# Fitting a nanobody to a DUF6922 protein

A surface that mixes charged and aromatic side chains asks a binder to do two things at once: cover the rings, and replace the water it strips from the charges. The largely helical site on this DUF6922 domain-containing protein poses that problem, with glutamates, arginine and lysine lying among tyrosines and tryptophans.

The target sequence: MVPNLDKGLFWDWRYDEVDWQKTYRSVIERVLERGTKQEWEEIIRFYGMPKIVTALKDEIKFLPDYIIEEVSSYFNIRKEEMACFIRKQSRKGQWI

The starting nanobody (VHH): QVQLVESGGGVVQPGRSLRLSCAASGFTSPIYAMGWYRQAPGKQRELVARIGERFGVTNYADSVKGRFTISRDNSKNTMYLQMNSLKPEDTAVYYCAAIAGGGWGDRFTHWGQGTQVTVSS

Predicted structure:
């Protein structure tokens, strides 16, 4: 199935060729950074909370600081548990 | 032309209050987050407070929690920092910052010129 997400979020992808189940990490990352509140709800509906939480903790390595704050608050996950935060601490002075 | 203009700085005695303002103008794209940073002499610039547009999520430095409050007035495109119970260690130049879009993939941090806050007897 296909998640209900604005095509404009993925302007730099071959949208019709996206495997939404295999590319979940990149889709989640893009929606967290650029999506609306409703699109945040849609990725939860489409992927399920366990997959999103696992991706945040173990797989998504790059989010801007203000997004990390939003994600931590929204999902009730400590920043210290998130892969992107851990990566920034270990690579001091490098930002994305 | 994008501008962030801070105001409200000054010299005050410990325990007193100040309210900083940051007026944003010239932005053609949405502002996604705004915040206050400060830099004391000989120290690195540090985050004081930030507020996101999407959810209104605030973040404060531990040293200011419970004393400072960040807020926005979207009708005036202005951000405020209410600083209560000021301490000498709050002495610094305070900078307004905004994260705004510049296309699909581009988000940029814009900085004001800063306003001096001095807390001294």
């Amino acid at each position: 199935m296909v998640p209900n997400l604005d095509k404009g979020l993925f302007w730099d992808w071959r949208y019709d060729e996206v495997d939404w189940q295999k590319t979940y990490r990149s889709v989640i990352e893009r929606v967290l950074e650029r999506g609306t509140k409703q699109e945040w709800e849609e990725i939860i509906r489409f992927y399920g909370m366990p997959k999103i939480v696992t991706a945040l903790k173990d797989e998504i390595k790059f989010l801007p600081d203000y997004i990390i704050e939003e994600v931590s608050s929204y999902f009730n996950i400590r920043k210290e548990e998130m892969a992107c935060f851990i990566r920034k601490q270990s690579r001091k002075g490098q930002w994305i | 032309q994008v501008q962030l203009v801070e105001s409200g700085g000054g010299v005050v005695q410990p325990g007193r209050s100040l309210r900083l303002s940051c007026a944003a103008s010239g932005f053609t794209s949405p502002i996604y987050a705004m915040g206050w940073y400060r830099q004391a002499p000989g120290k690195q610039r540090e985050l004081v407070a930030r507020i996101g547009e999407r959810f209104g999520v605030t973040n404060y430095a531990d040293s200011v929690k419970g004393r400072f409050t960040i807020s926005r007035d979207n009708s005036k495109n202005t951000m405020y920092l209410q600083m209560n119970s000021l301490k000498p260690e709050d002495t610094a130049v305070y900078y307004c910052a905004a994260i705004a879009g510049g296309g699909w993939g581009d988000r940029f941090t814009h900085w004001g010129q800063g306003t001096q806050v001095t807390v001294s007897s």

All structures and binding outcomes here are computed predictions, not measurements. Numbering runs sequentially along each chain, without an antibody scheme. Each trial edits the incumbent, the best design so far.

1. Tyr32Arg replaces a CDR1 ring that rests against target Tyr66. Following the edit, predicted binding is enhanced, and Arg32 is carried forward. The pose shifts: Arg32 lies against target Arg34 despite their like charges, while binder Arg54 gains a hydrogen bond to the target's Glu33 backbone, and the binder's Gly102 backbone gains one to Arg34. The benefit may come from this wider rearrangement.

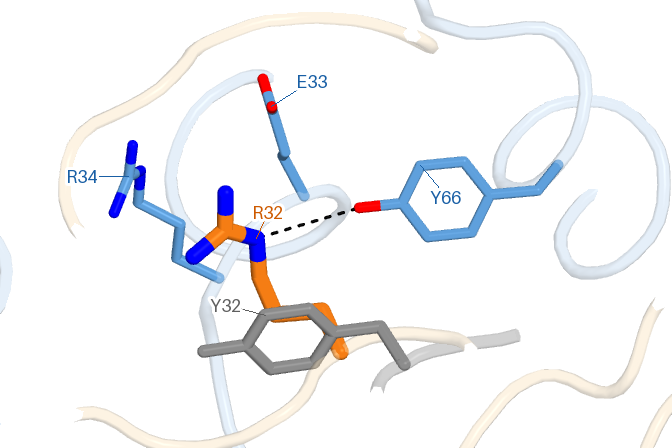
Tyr32Arg, with the old side chain gray, the new one orange, and target Glu33, Arg34 and Tyr66 blue. Each close-up shows one of several predicted models, with close polar atoms joined by dashes; only those that persist from model to model count as bonds in the text.

2. Arg54Glu reverses a charge in CDR2. The arginine forms a salt bridge with target Glu70, touches Lys37 and Trp40, and hydrogen-bonds to the backbone of Leu32, Glu33 and Gly35. Modeled binding after the edit is far weaker, and no reliable pose emerges. Glutamate cannot donate hydrogen bonds to backbone carbonyls and probably repels Glu70.

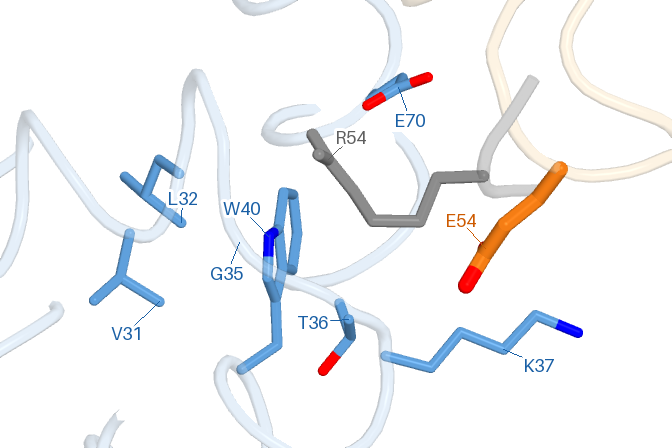
Arg54Glu laid onto the earlier pose, with target Leu32, Gly35, Lys37, Trp40 and Glu70.

3. Val57Tyr enlarges a CDR2 side chain that sits against target Glu69 and Glu70. Grafting it onto the incumbent loosens the predicted grip. The binder's placement becomes uncertain, perhaps because the ring needs more room than this helix face offers.

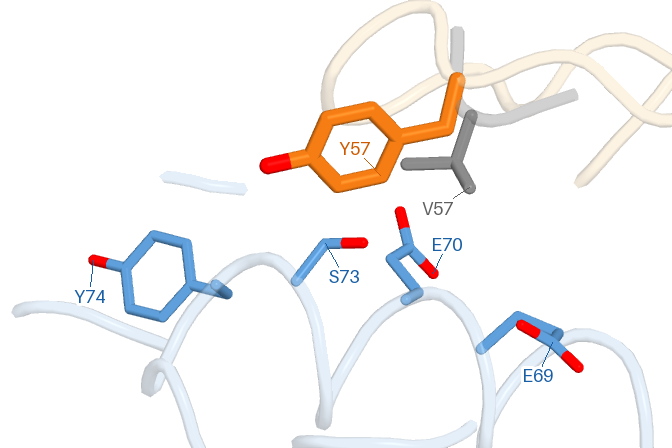
Val57Tyr with target Glu69, Glu70, Ser73 and Tyr74.

4. Trp104Asp and Asp106Tyr change CDR3 together. Trp104 touches target Trp11, Arg30, Glu33 and Arg34. Asp106 lies against target Pro64 and Asp65, hydrogen-bonds to the backbone of Asp65 and Tyr66, and pairs with Lys88. Following both edits, predicted binding is reduced. In a shifted pose, Asp104 makes a backbone hydrogen bond to Trp11, Tyr106 leans on that same ring, and the loop loses backbone bonds to Arg34. Either edit could be responsible.

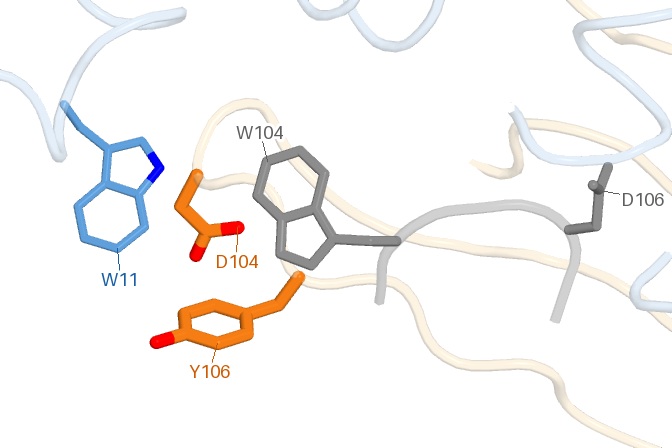
Trp104Asp and Asp106Tyr with target Trp11, the old binder laid onto the new pose.

5. Arg32Ile puts a branched hydrocarbon where the binder meets target Arg34. Binding after this edit is predicted to be far weaker. With no dependable pose to inspect, one possible reason is that a purely nonpolar group suits this charged neighborhood poorly.

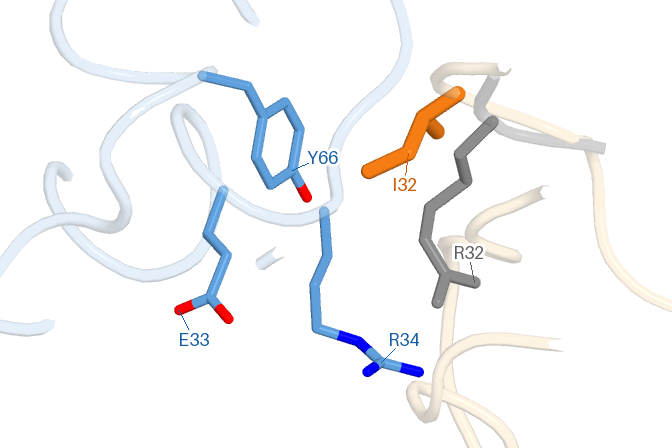
Arg32Ile with target Glu33, Arg34 and Tyr66.

6. Val57Phe and Gly105Ile alter the valine beside target Glu69 and Glu70 and a CDR3 glycine whose backbone bonds to target Glu33. Adding the pair greatly loosens the modeled grip and leaves the pose unresolved. Extra bulk at either position could be the cause.

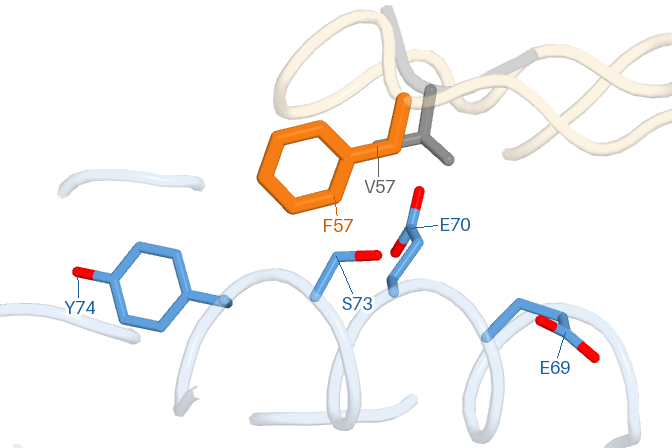
Val57Phe with target Glu69, Glu70, Ser73 and Tyr74.

7. Phe55Tyr adds a hydroxyl to a CDR2 ring nestled among target Lys37, Trp40, Glu70 and Tyr74, while Gly103His replaces a CDR3 glycine whose backbone bonds to target Arg34. Following these edits, predicted binding is sharply reduced, with no trustworthy pose. The hydroxyl may crowd its pocket, or the histidine may disturb its loop.

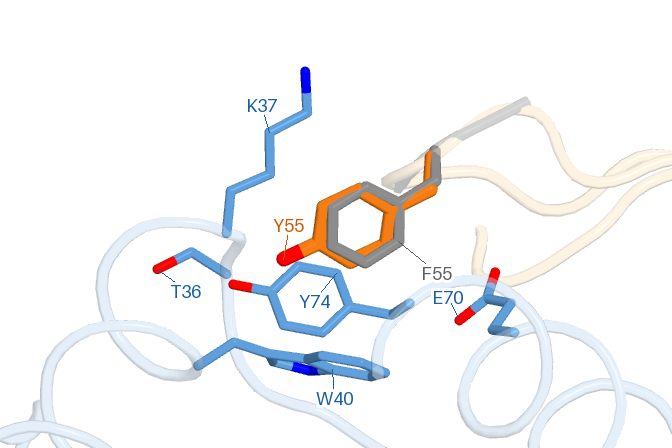
Phe55Tyr laid onto the earlier pose, with target Thr36, Lys37, Trp40, Glu70 and Tyr74.

8. Gly103Ser gives a small side chain to that same glycine beside target Arg34. Computed binding after the edit is weaker. The backbone bond survives, but binder Arg54, Trp104 and Asp106 lose contacts with target Lys37, Trp11 and Tyr66, respectively. A small change in loop shape may be spreading across the interface.

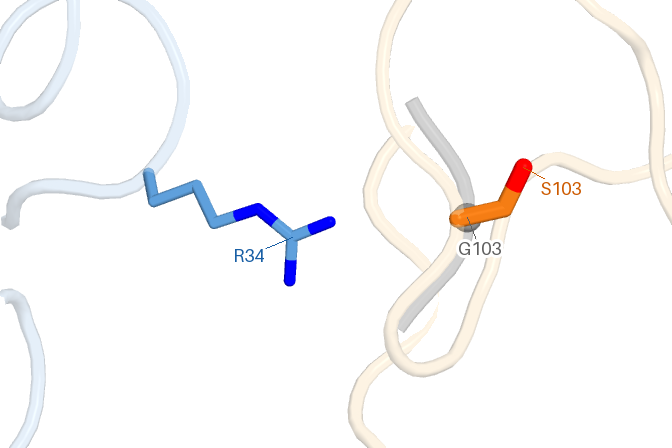
Gly103Ser with target Arg34.

9. Arg32Phe swaps the arginine lying against target Arg34 for a nonpolar ring. Grafting it onto the incumbent greatly loosens the predicted grip, and the binder cannot be placed reliably. As with isoleucine, the absence of any polar group may be the trouble.

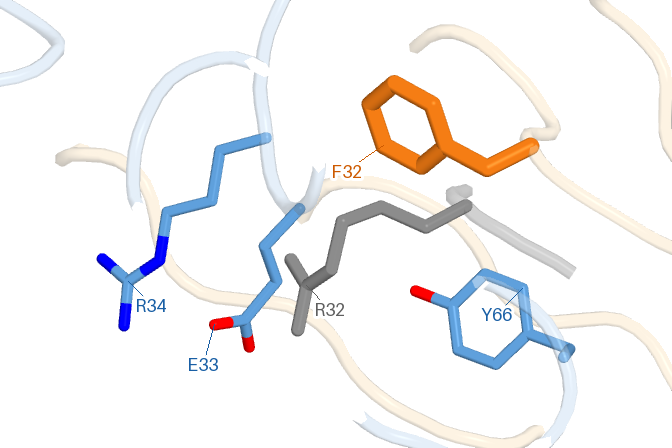
Arg32Phe with target Glu33, Arg34 and Tyr66.

10. Asp106Ile removes the carboxylate that pairs with target Lys88 and bonds to the backbone of Asp65 and Tyr66. Following the edit, predicted binding is reduced and the pose is uncertain. Isoleucine can make none of those polar interactions, which apparently outweigh the cost of placing an acid near Asp65.

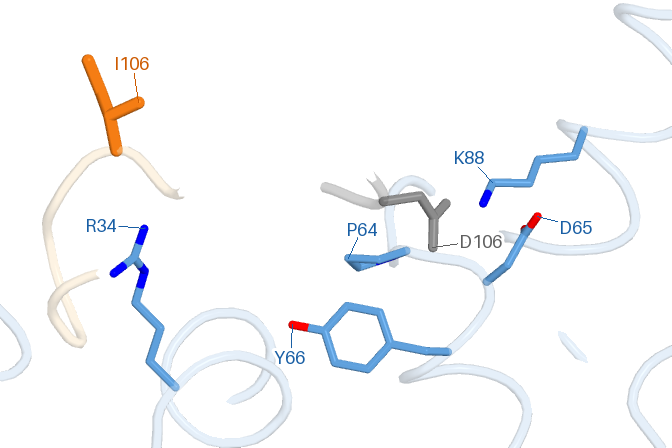
Asp106Ile laid onto the earlier pose, with target Arg34, Pro64, Asp65, Tyr66 and Lys88.

11. Arg32Ser shortens the side chain that touches target Arg34. Binding after the edit is expected to be weaker. Ser32 touches target Tyr66, while binder Gly105 and Asp106 lose hydrogen bonds to target Glu33 and Tyr66, respectively. Serine costs less than isoleucine or phenylalanine, suggesting that both polarity and arginine's reach matter.

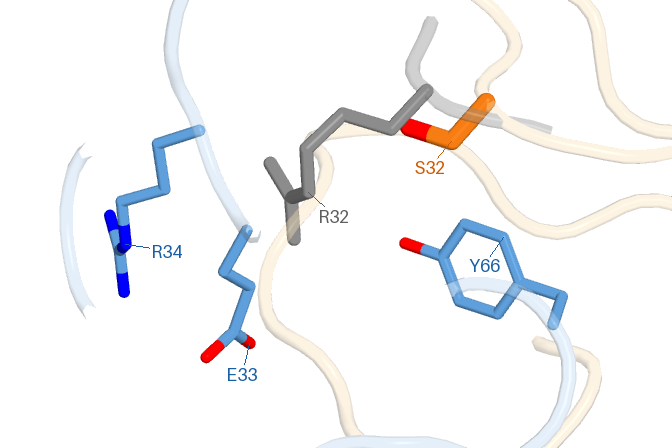
Arg32Ser with target Glu33, Arg34 and Tyr66.

12. Asp106Tyr, now alone, replaces the aspartate that engages target Pro64, Asp65, Tyr66 and Lys88. Introducing it loosens the incumbent's modeled grip. The tyrosine finds no lasting partner, and binder Trp104 slips off target Arg30, although the binder's Gly105 backbone gains a bond to Arg34. Losing the carboxylate again seems the likely cause.

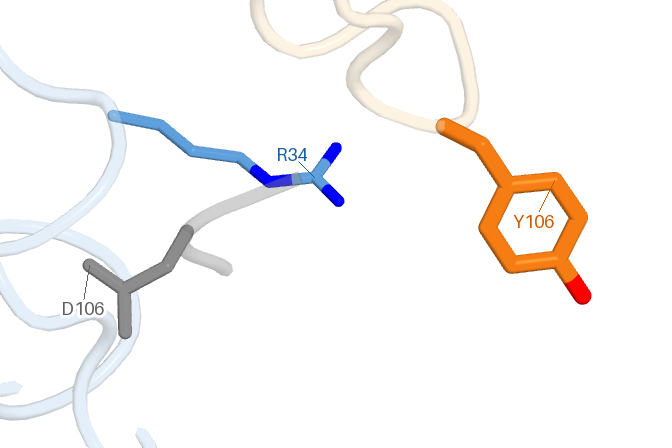
Asp106Tyr with target Arg34, the old binder laid onto the new pose.

13. Arg50Lys keeps the positive charge of a CDR2 residue resting on target Tyr66. Following the edit, predicted binding is reduced. Lysine still touches Tyr66, so the contacts do not explain the loss, though arginine's flat guanidinium group may suit a ring better.

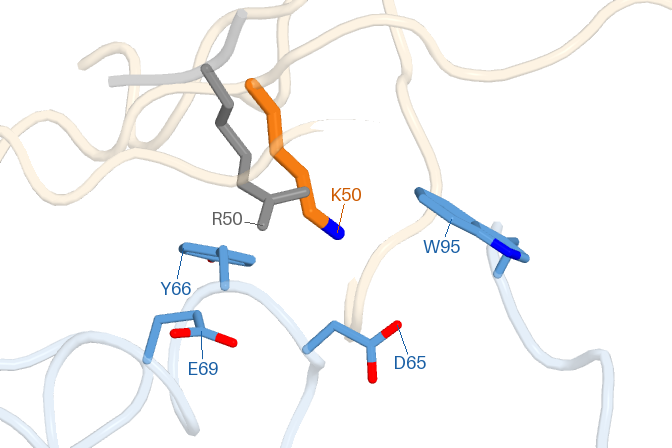
Arg50Lys with target Asp65, Tyr66, Glu69 and Trp95.

14. Gly52Thr adds a side chain where CDR2 only grazes target Glu70. Predicted binding after the edit is stronger, and Thr52 joins Arg32 in the incumbent. The threonine fits against target Tyr66 and Glu70 and hydrogen-bonds to the latter, as the binder's Phe55 backbone now does too. It probably fills a gap while giving the acid a polar partner.

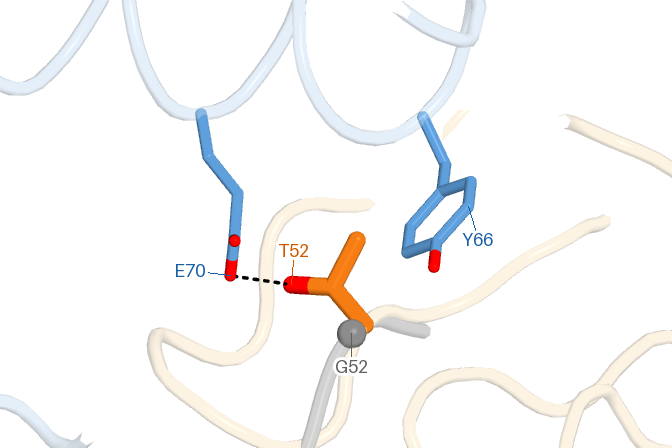
Gly52Thr with target Tyr66 and Glu70.

15. Thr52Ser trims a methyl group from the residue now touching target Tyr66 and Glu70. Making this edit greatly loosens the predicted grip. Serine holds no stable contact, and binder Gly101 and Asp106 lose hydrogen bonds to target Arg34 and Tyr66, respectively. The methyl likely supplies packing and helps aim the hydroxyl.

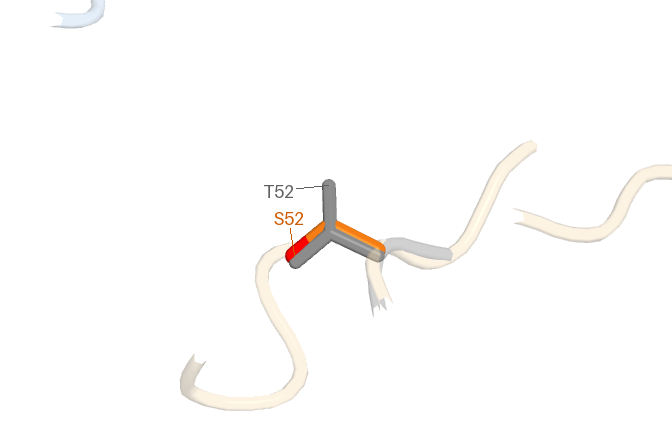
Thr52Ser, the old binder laid onto the new pose, with no target residue near enough to draw.

16. Gly103Gln and Arg107Asp both fall in CDR3. The glycine's backbone bonds to target Arg34, while the arginine has no persistent target contact in the incumbent. Following the pair, predicted binding is enhanced, and both are kept. Asp107 forms a salt bridge with Arg34 and both touches and hydrogen-bonds to target Tyr66, whereas Gln103 only brushes target Trp11. Arg34 also trades a backbone bond from binder Gly101 for one from Gly105. The new charge pair is a plausible explanation, but neither edit is tested alone.

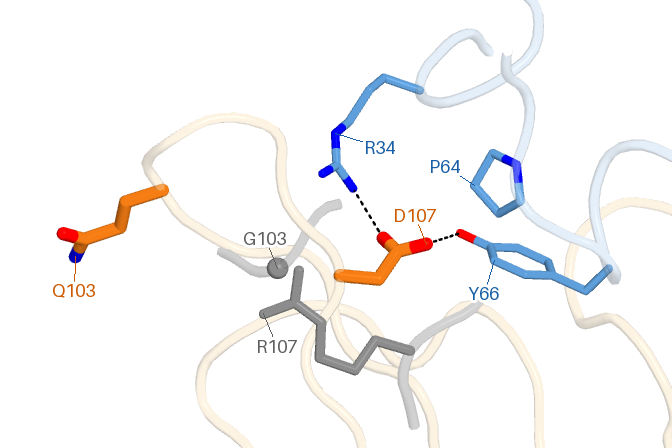
Gly103Gln and Arg107Asp with target Arg34, Pro64 and Tyr66, the old binder laid onto the new pose.

17. Thr52Asn and Gly102Trp replace the threonine against target Tyr66 and Glu70 and a CDR3 glycine that skims target Arg34. Modeled binding after these edits is far weaker. Asn52 hydrogen-bonds to Glu70 and the Tyr66 backbone, and Trp102 meets target Trp11. Meanwhile, binder Trp104 leaves Trp11 and binder Asn59 leaves target Glu69. These mixed gains and losses neither explain so large a drop nor single out one edit.

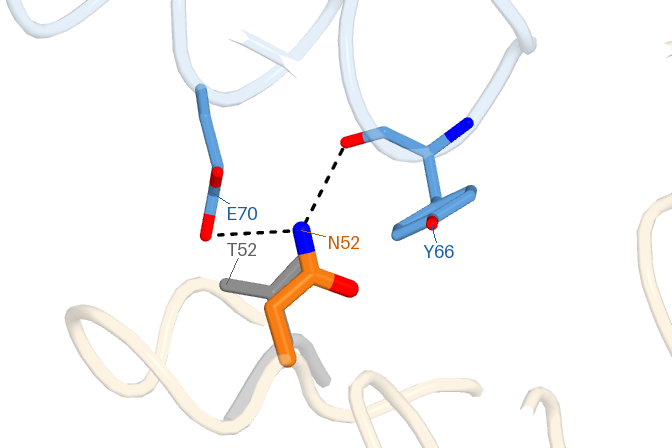
Thr52Asn with target Tyr66 and Glu70.

18. Phe55Trp enlarges the ring among target Lys37, Trp40, Glu70 and Tyr74, and Val57Thr adds polarity beside Glu69 and Glu70. Grafting both onto the incumbent greatly loosens its predicted grip. Trp55 keeps the same neighbors and Thr57 trades packing for a hydrogen bond to Glu70, while binder Arg54 and Trp104 lose packing against Glu70 and Trp11, respectively. Either edit may unsettle a close fit.

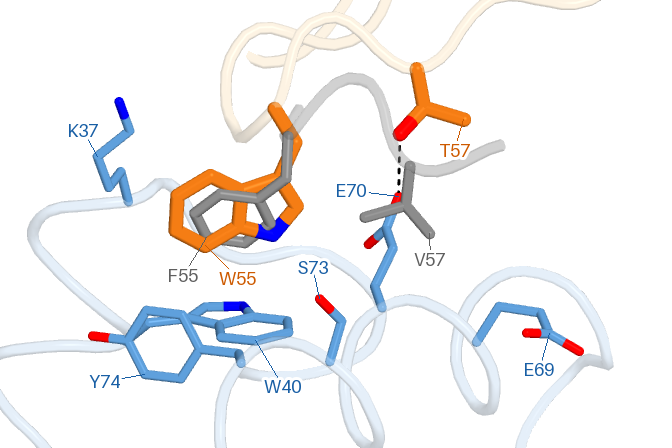
Phe55Trp and Val57Thr with target Lys37, Trp40, Glu69, Glu70, Ser73 and Tyr74.

The best design comes from trial 16 and carries Tyr32Arg, Gly52Thr, Gly103Gln and Arg107Asp. It is predicted to bind far better than the starting nanobody, and its interface is modeled with confidence.

The final sequence: QVQLVESGGGVVQPGRSLRLSCAASGFTSPIRAMGWYRQAPGKQRELVARITERFGVTNYADSVKGRFTISRDNSKNTMYLQMNSLKPEDTAVYYCAAIAGGQWGDDFTHWGQGTQVTVSS

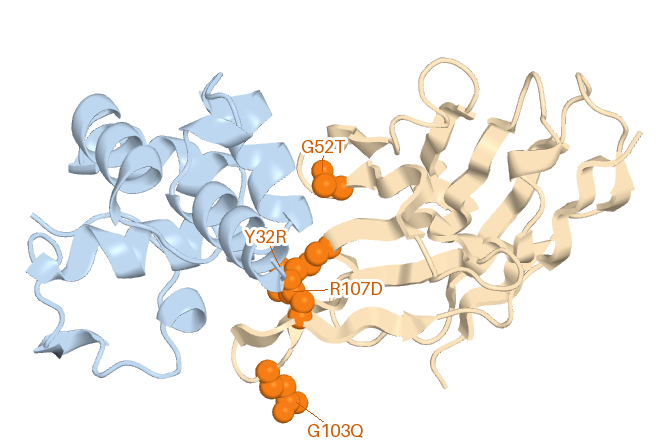
The final complex, with the target pale blue, the binder pale orange, and side chains that differ from the start as orange spheres.

The predictions favor a binder whose CDR2 surrounds target Glu70. Arg54 supplies the opposite charge and reaches the target backbone, Thr52 combines a hydroxyl with packing, Phe55 sits by target Trp40 and Tyr74, and compact Val57 lies against the helix. Target Tyr66 is covered by binder residues including Ala33, Ile99 and Arg50, where arginine is preferred to lysine. Near target Arg34, the models favor arginine at binder position 32 and aspartate at 107, the latter tested only alongside Gln103. Binder Trp104 covers target Trp11.

The same predictions argue against an acid at binder position 54, nonpolar residues or serine at 32, aromatic rings at 57, and serine at 52 or 103. They also disfavor isoleucine or tyrosine in place of Asp106, although that residue is not among the final design's contacts.